Mutations in a nanobody designed against a bacterial Dabb family protein

The target was a bacterial Dabb family protein with this sequence: MFTHVVLFWLKPGTPESARLALESDCTNLLGQIPGLKLISVGRPAMTPRDVVDNSYDIGLCTAFESSEGHDVYQKHPLHLDFISRNKAHWDRVRVVDFK

The starting nanobody (VHH), numbered sequentially rather than by an antibody scheme, was: QWQLVESGGGLVQAGGSLRLSCTASGFPIGEEVMGWYRQTAGNEREWVAFIDDDGIIWYADSVKGRFTISRDNAKNTVYLQMNSLKPEDTAVYYCAAVELGPEFKIHWGQGTPVTVSS

A model of the two together, with the target as the first chain:
């Protein structure tokens, strides 16, 4: 199992409509890419422990059978479309991959 | 400096064919993800066809079976053969190169207009 986690920090002043569009595009574009075993998108759950990082705006978790499935996902036109539609709003992106 | 120049657009009757070309300079196309987008007035750009560095090809559902992407690495050129054209294929067609690196940057051509008359 290859797990791919992305945290998005959005630019100051990014409207709620763009935040909703980012979440919707995760489901409707990324969620259609073949080879996904899991996709989950959401906002910080605000768990109150000090070790929890609540500073991001939107979190995305995907999982694949292997790193090959992740490589196909990264190059897929729907993933490229997701980036082109949303990247203008991103201030910072953090990626964590594990297997 | 990465540059992309499209050609081959024009006016064609429904049912006809066109072949678009995109010549790249500044990088070898065989090492990147190359593809075509199209855009109609008042709408967002939509992907059409892509070929990756391993030669894996994707088509949008609306063009499957009618369009064929190919490349010639010796000429540093990507092609889009468009057959059985429909009026809804009318758009400006853009060549795209995805720079495979930490920035994940998309480079665009200037576009070539295609008009399909009924």
């Amino acid at each position: 199992m290859f797990t791919h986690v992305v945290l998005f920090w959005l630019k100051p002043g990014t409207p709620e409509s763009a935040r909703l569009a980012l979440e919707s595009d995760c489901t409707n574009l990324l969620g259609q890419i073949p080879g996904l075993k899991l996709i989950s998108v959401g906002r910080p759950a605000m768990t109150p422990r000090d070790v929890v990082d609540n500073s991001y705006d939107i979190g995305l978790c995907t999982a694949f059978e292997s790193s090959e499935g992740h490589d196909v996902y990264q190059k897929h036109p729907l993933h490229l479309d997701f980036i082109s539609r949303n990247k203008a709003h991103w201030d910072r992106v953090r990626v964590v991959d594990f297997k | 400096q990465w540059q992309l120049v499209e050609s081959g657009g024009g006016l064609v009757q429904a049912g006809g064919s066109l072949r678009l070309s995109c010549t790249a300079s500044g990088f070898p196309i065989g090492e990147e993800v190359m593809g075509w987008y199209r855009q109609t007035a008042g709408n967002e750009r939509e992907w059409v066809a892509f070929i990756d560095d391993d030669g894996i090809i994707w088509y949008a559902d609306s063009v499957k079976g009618r369009f064929t992407i190919s490349r010639d690495n010796a000429k540093n050129t990507v092609y889009l053969q468009m057959n059985s054209l429909k009026p809804e294929d009318t758009a400006v067609y853009y060549c795209a190169a995805v720079e495979l690196g930490p920035e994940f940057k998309i480079h665009w051509g200037q576009g070539t207009p295609v008009t399909v008359s009924s």

All structures and effects on binding described here were predicted by computation, and none was measured.

The first mutant carried Val33Gln + Asp53Ile, and its predicted binding held at about the level of the starting design, which remained the reference. In CDR1, Val33 had rested against target Lys75, whereas Gln33 hydrogen-bonded to that lysine's backbone. In CDR2, Ile53 gave up the salt bridge to Lys75, but binder Asp52 formed one, possibly in compensation. A backbone hydrogen bond between binder Glu103 and target Lys87 was lost.

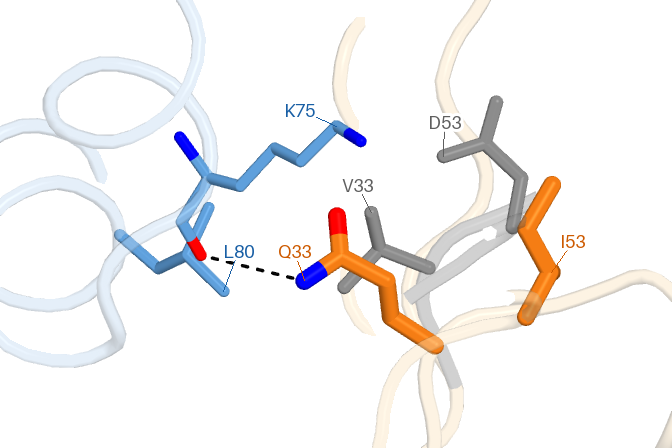
Val33Gln + Asp53Ile near target Lys75 and Leu80, with old side chains in gray, new ones in orange and target residues in blue. Only one of the repeated predictions is pictured each time, with dashes for its possible hydrogen bonds; the text counts only contacts that most of the models share.

Modeling suggested that Asp53Ser + Phe104Ala loosened binding relative to the reference. The mutations removed a carboxylate paired with target Lys75 and a CDR3 ring that lay against target Leu80 and Ile83. The mutant could not be placed reliably on the target, and either loss may have been responsible.

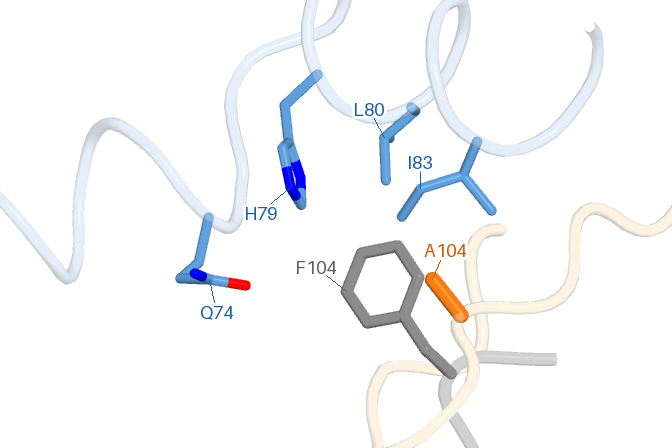
Phe104Ala beside target Gln74, His79, Leu80 and Ile83.

Predicted affinity after Trp58Ile + Phe104Trp + Ile106Tyr was lower. In the reference, Trp58 covered target Lys75, His76 and Pro77, Phe104 met target Leu80 and Ile83, and Ile106 only grazed target Leu80 and Ser84. Shrinking the first side chain while enlarging the others may have spoiled the fit, but no dependable complex emerged to show how.

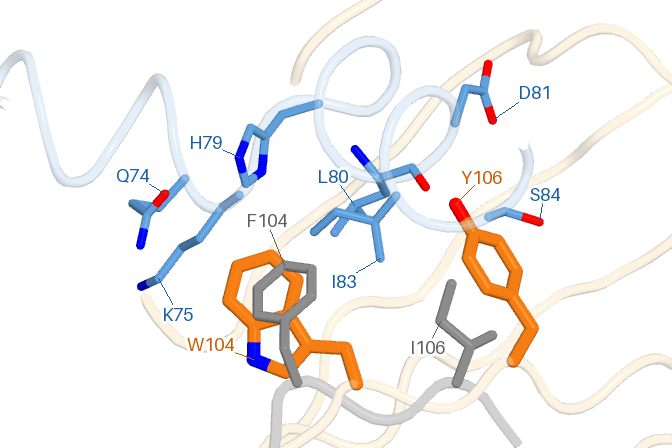
Phe104Trp + Ile106Tyr among target residues including Leu80, Asp81, Ile83 and Ser84.

With Trp58Phe alone, predicted binding improved greatly, and this mutant became the reference. The smaller CDR2 ring kept the contacts with target Lys75, His76 and Pro77 and also reached Val72. Binder Phe104 extended its contacts to target Ser84 and Lys87, although binder Glu103 lost its backbone hydrogen bond to Lys87. A compact aromatic residue at position 58 probably let the nanobody settle more closely against the helical surface.

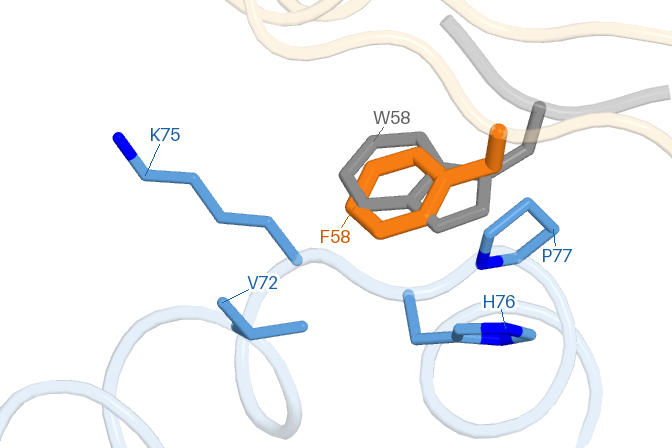
Trp58Phe with target Val72, Lys75, His76 and Pro77.

Against this new reference, modeling indicated that Phe50Asp + Asp54Lys + Phe104Val weakened binding sharply. Phe50 had covered target Pro77 and Leu80, a nonpolar patch ill suited to a carboxylate. Lys54 put a positive charge where Asp54 had paired with target Lys75, and Val104 lacked the reach of the ring it replaced. Each was a plausible liability, but the binding geometry was too uncertain to examine.

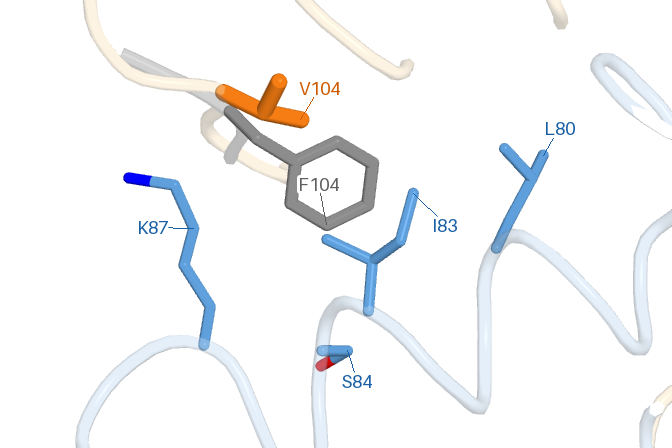
Phe104Val laid onto the earlier design's pose, with target Leu80, Ile83, Ser84 and Lys87.

Computed affinity following Asp54Ser + Ile106Met turned out far lower, and the nanobody found no well-defined position. Serine could not maintain the salt bridge from position 54 to target Lys75, while methionine replaced a branched residue at the fringe of target Leu80 and Ser84. The lost charge could not be blamed on this evidence alone.

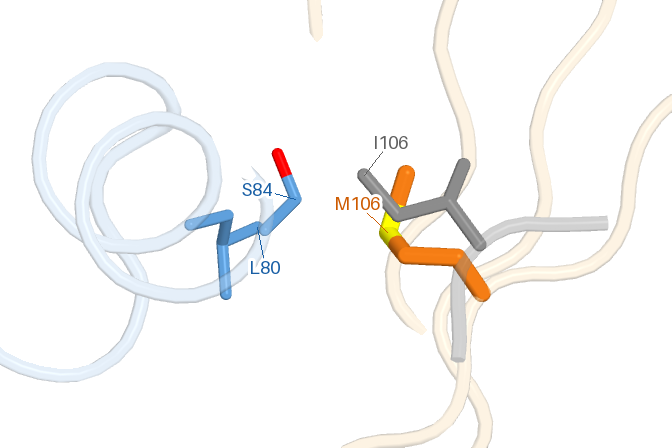
Ile106Met near target Leu80 and Ser84.

The next mutation was Asp53Glu, and predicted binding worsened markedly. Glu53 kept the salt bridge to target Lys75, and binder Asp52 gained one to the same lysine, so the contacts did not readily explain the decline. One possibility was that the longer side chain crowded the acidic binder residues 52 to 54 around a single positive charge.

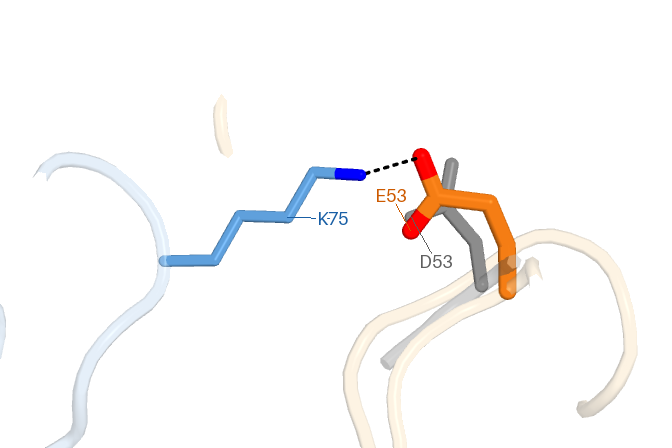
Asp53Glu beside target Lys75.

The modeled complex suggested that Asp52Thr left binding essentially unchanged, and the reference was kept. Threonine lay against target Lys75 as aspartate had, so a charge seemed unnecessary here. Binder Val33 gained contact with that lysine while binder Phe58 lost it. Packing also lapsed between binder Tyr37 and target Asp81, and between binder Phe104 and target Lys87.

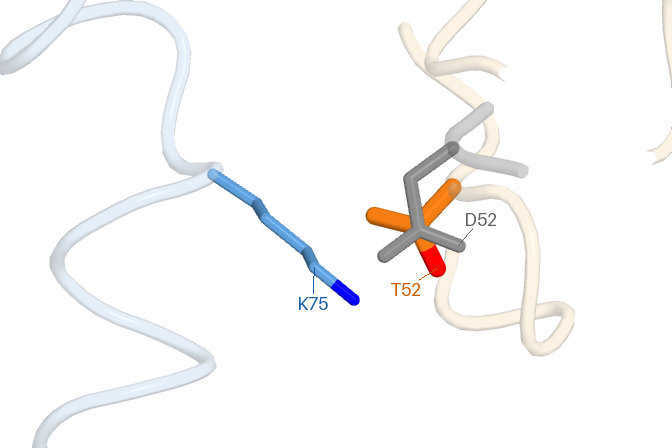
Asp52Thr beside target Lys75.

Predicted affinity with Ile106Met alone was far lower, and no reliable bound arrangement was obtained. The marginal contact of Ile106 with target Leu80 and Ser84 did not account for so large an effect, although its branched side chain may have helped to shape CDR3. This mutation could therefore have sufficed for the earlier decline with Asp54Ser + Ile106Met.

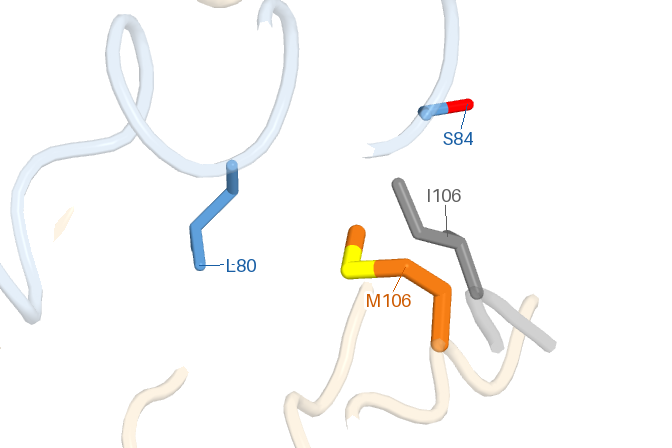
Ile106Met with target Leu80 and Ser84.

When Asp52Thr + Asp53Glu were combined, predicted binding improved, and both joined Phe58 in the reference. Thr52 lay against target Lys75, Glu53 formed a salt bridge with it, and binder Pro102 gained a backbone hydrogen bond to target Lys87. Separately, the first mutation had been neutral and the second strongly unfavorable, so the benefit depended on the pairing. Removing the charge at position 52 may have let glutamate engage the lysine with less repulsion from its neighbors.

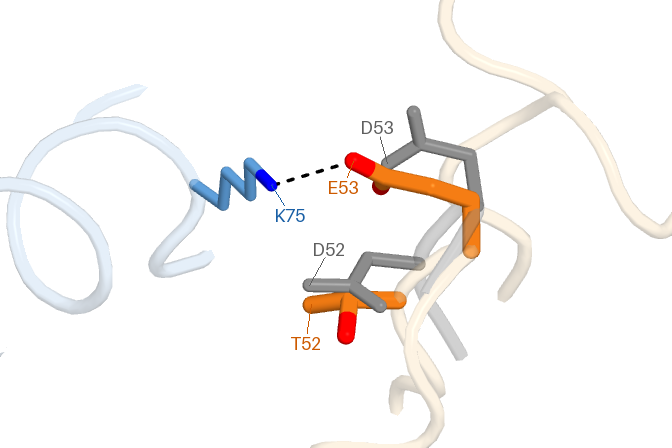
Asp52Thr + Asp53Glu around target Lys75.

Modeling suggested that Phe50Trp + Phe58Lys + Val98Tyr greatly loosened binding compared with the updated reference. Bulkier rings replaced Phe50, which lay on target Pro77 and Leu80, and Val98, which also met Leu80. A flexible, positive side chain replaced the Phe58 ring next to target Lys75. Crowding and charge repulsion were both plausible, though the mutant gave no trustworthy complex in which to check them.

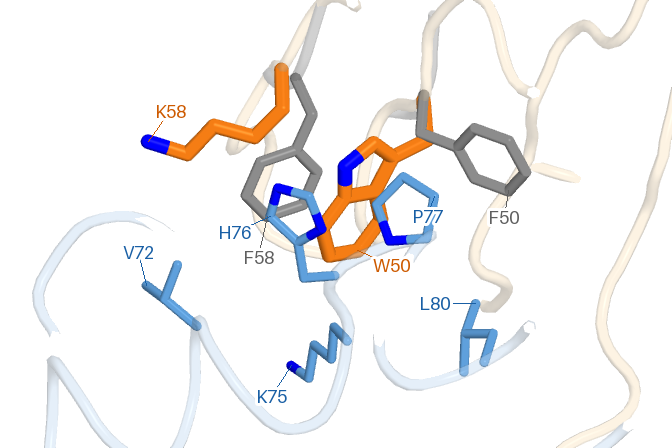
Phe50Trp + Phe58Lys laid onto the earlier design's pose, with target Val72, Lys75, His76, Pro77 and Leu80.

Computed affinity after Phe104Leu fell steeply. Leucine still touched target Leu80 and Ile83 and made a backbone hydrogen bond to target Lys87, but it lost the ring's packing against Ser84 and Lys87. The hydrogen bond from binder Pro102 also disappeared. Hydrophobicity alone thus seemed insufficient at a position where the broad face of phenylalanine spanned successive turns of the target helix.

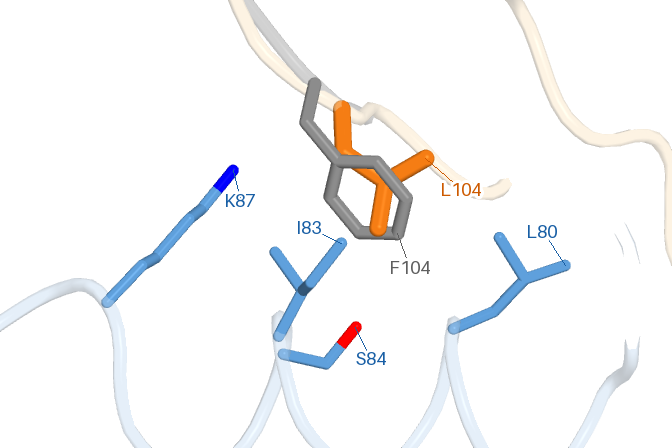
Phe104Leu against target Leu80, Ile83, Ser84 and Lys87.

Ile106Met was then examined in the reference carrying Thr52 and Glu53, and predicted binding worsened. Neither side chain at position 106 made a persistent contact with the target. Nevertheless, binder Phe58 lost contact with target Lys75, binder Phe104 with target Ser84, and binder Pro102 no longer hydrogen-bonded to target Lys87. These scattered losses pointed to an indirect effect on how the nanobody sat.

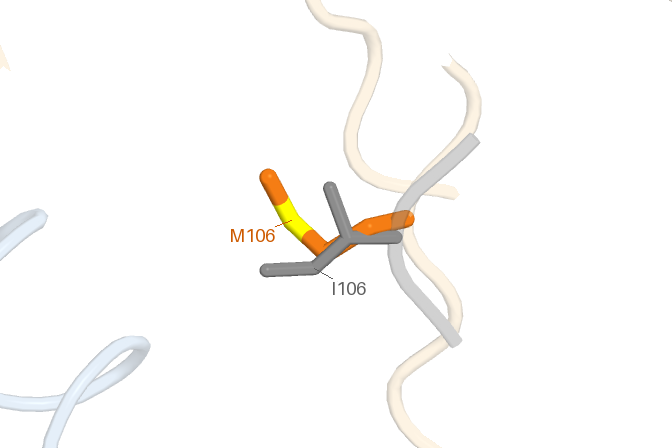
Ile106Met, with no target residue near enough to be drawn.

The modeled complex indicated that Val33Ile + Ile57Leu + Glu99Gln tightened binding, and all three mutations were carried into the reference. Ile33, larger than valine by one carbon, kept the contact with target Lys75 and also reached target Leu80. Positions 57 and 99 had no lasting target contact before or after mutation. The added nonpolar packing offered the most visible explanation, but indirect contributions from Leu57 or the neutral Gln99 could not be excluded.

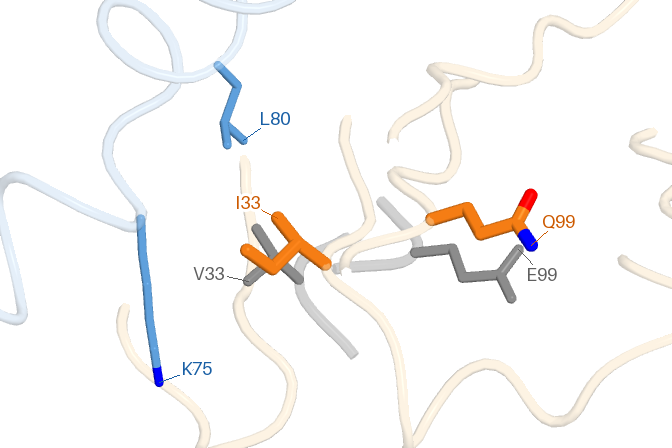
Val33Ile + Glu99Gln with target Lys75 and Leu80.

Predicted affinity following Phe50Trp was far below that of this reference, and the mutant's placement was uncertain. Phe50 had rested on target Pro77, a favorable pairing of an aromatic face with a proline ring. Tryptophan preserved the aromatic character, so its extra bulk was the likelier problem.

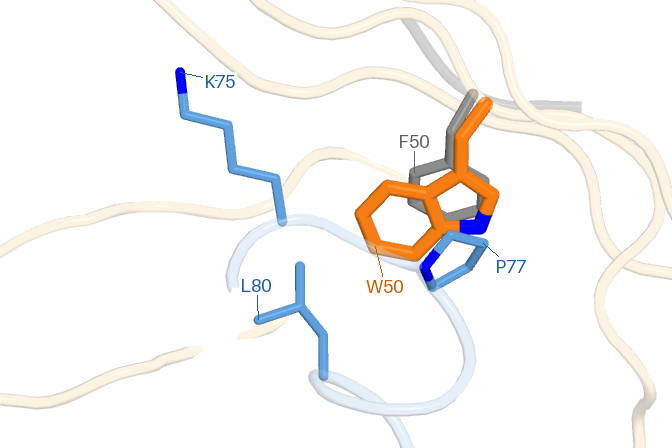
Phe50Trp near target Lys75, Pro77 and Leu80.

For Phe58Thr + Phe104Met, predicted binding deteriorated severely, with no convincing arrangement on the target. The mutations removed one ring that covered target Val72, Lys75, His76 and Pro77 and another that covered target Leu80, Ile83, Ser84 and Lys87. A small threonine and a flexible methionine presumably could not reproduce those surfaces, although their separate costs were unresolved.

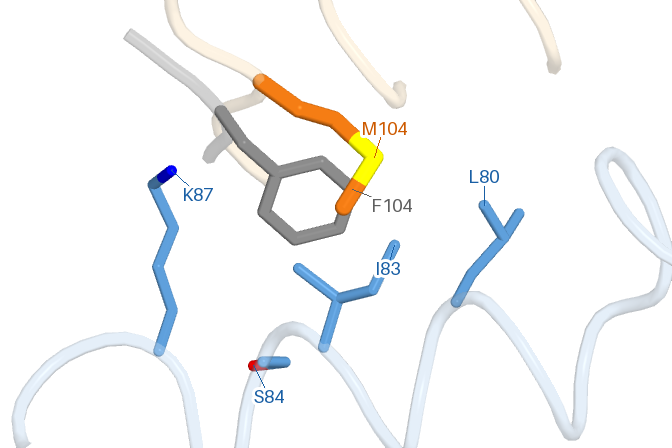
Phe104Met laid onto the earlier design's pose, with target Leu80, Ile83, Ser84 and Lys87.

The model suggested that Phe50Tyr + Pro102Met loosened binding substantially. Tyr50 retained contact with target Pro77 and added Leu80, while Met102 lost what was by then only a glancing contact between proline and target Lys87. These small changes did not explain the outcome. A hydroxyl near a nonpolar patch, or a CDR3 loop freed from proline's restraint, may have been costly.

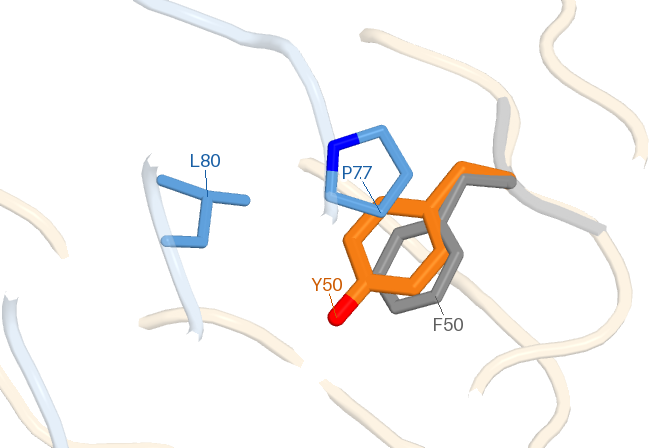
Phe50Tyr against target Pro77 and Leu80.

Expected affinity after Glu53Ser + Phe104Trp turned out far lower, and the complex could not be modeled with confidence. Serine removed a salt bridge to target Lys75, and tryptophan may have been too large for the site between target Leu80 and Lys87. Neither mutation was examined alone.

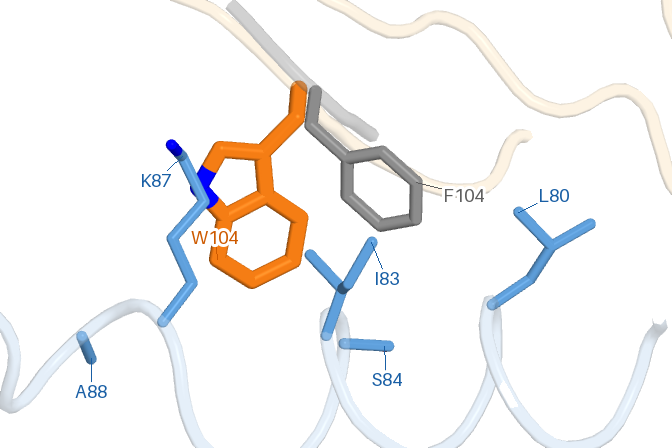
Phe104Trp laid onto the earlier design's pose, with target Leu80, Ile83, Ser84, Lys87 and Ala88.

The best design overall carried Val33Ile + Asp52Thr + Asp53Glu + Ile57Leu + Trp58Phe + Glu99Gln. It was predicted to bind far better than the starting nanobody, and its interface was modeled with moderate confidence.

Its sequence was: QWQLVESGGGLVQAGGSLRLSCTASGFPIGEEIMGWYRQTAGNEREWVAFITEDGILFYADSVKGRFTISRDNAKNTVYLQMNSLKPEDTAVYYCAAVQLGPEFKIHWGQGTPVTVSS

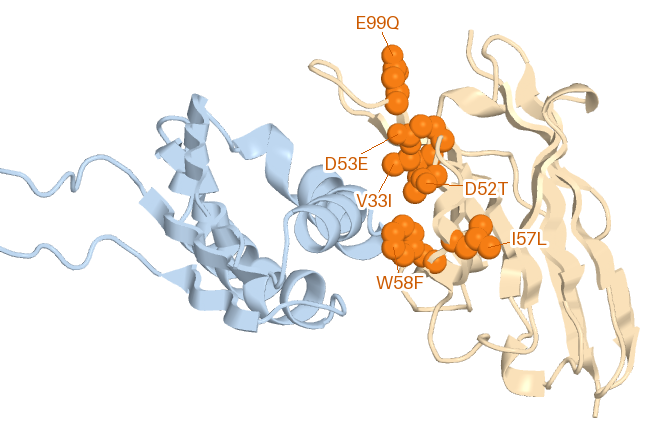
The whole final complex, with the target in pale blue, the binder in pale orange and side chains that differ from the start as orange spheres.

Taken together, the predictions favored a binder that covered the target's helical surface from Val72 to Lys87 with closely fitted phenylalanines: Phe58 on target Val72 and Lys75 to Pro77, Phe50 on target Pro77, and Phe104 on target Leu80, Ile83, Ser84 and Lys87. Aliphatic binder residues Ile33 and Val98 completed the packing around target Leu80. The framework also contributed, though these positions were never varied: binder Tyr37 hydrogen-bonded to target Asp81, binder Glu44 paired with target Arg85, and binder Trp47 lay over target His76 to Leu78.

Around target Lys75, the predictions favored acidic binder residues at positions 53 and 54 beside a neutral Thr52, with glutamate at 53 helping only alongside that threonine. They also favored keeping binder Ile106 over methionine, despite its minimal contact with the target. The clearest changes to avoid in the binder were tryptophan at 50 or 58, leucine at 104, and Glu53 next to Asp52. More broadly, every mutant that replaced one of the three interface phenylalanines was predicted to bind more weakly.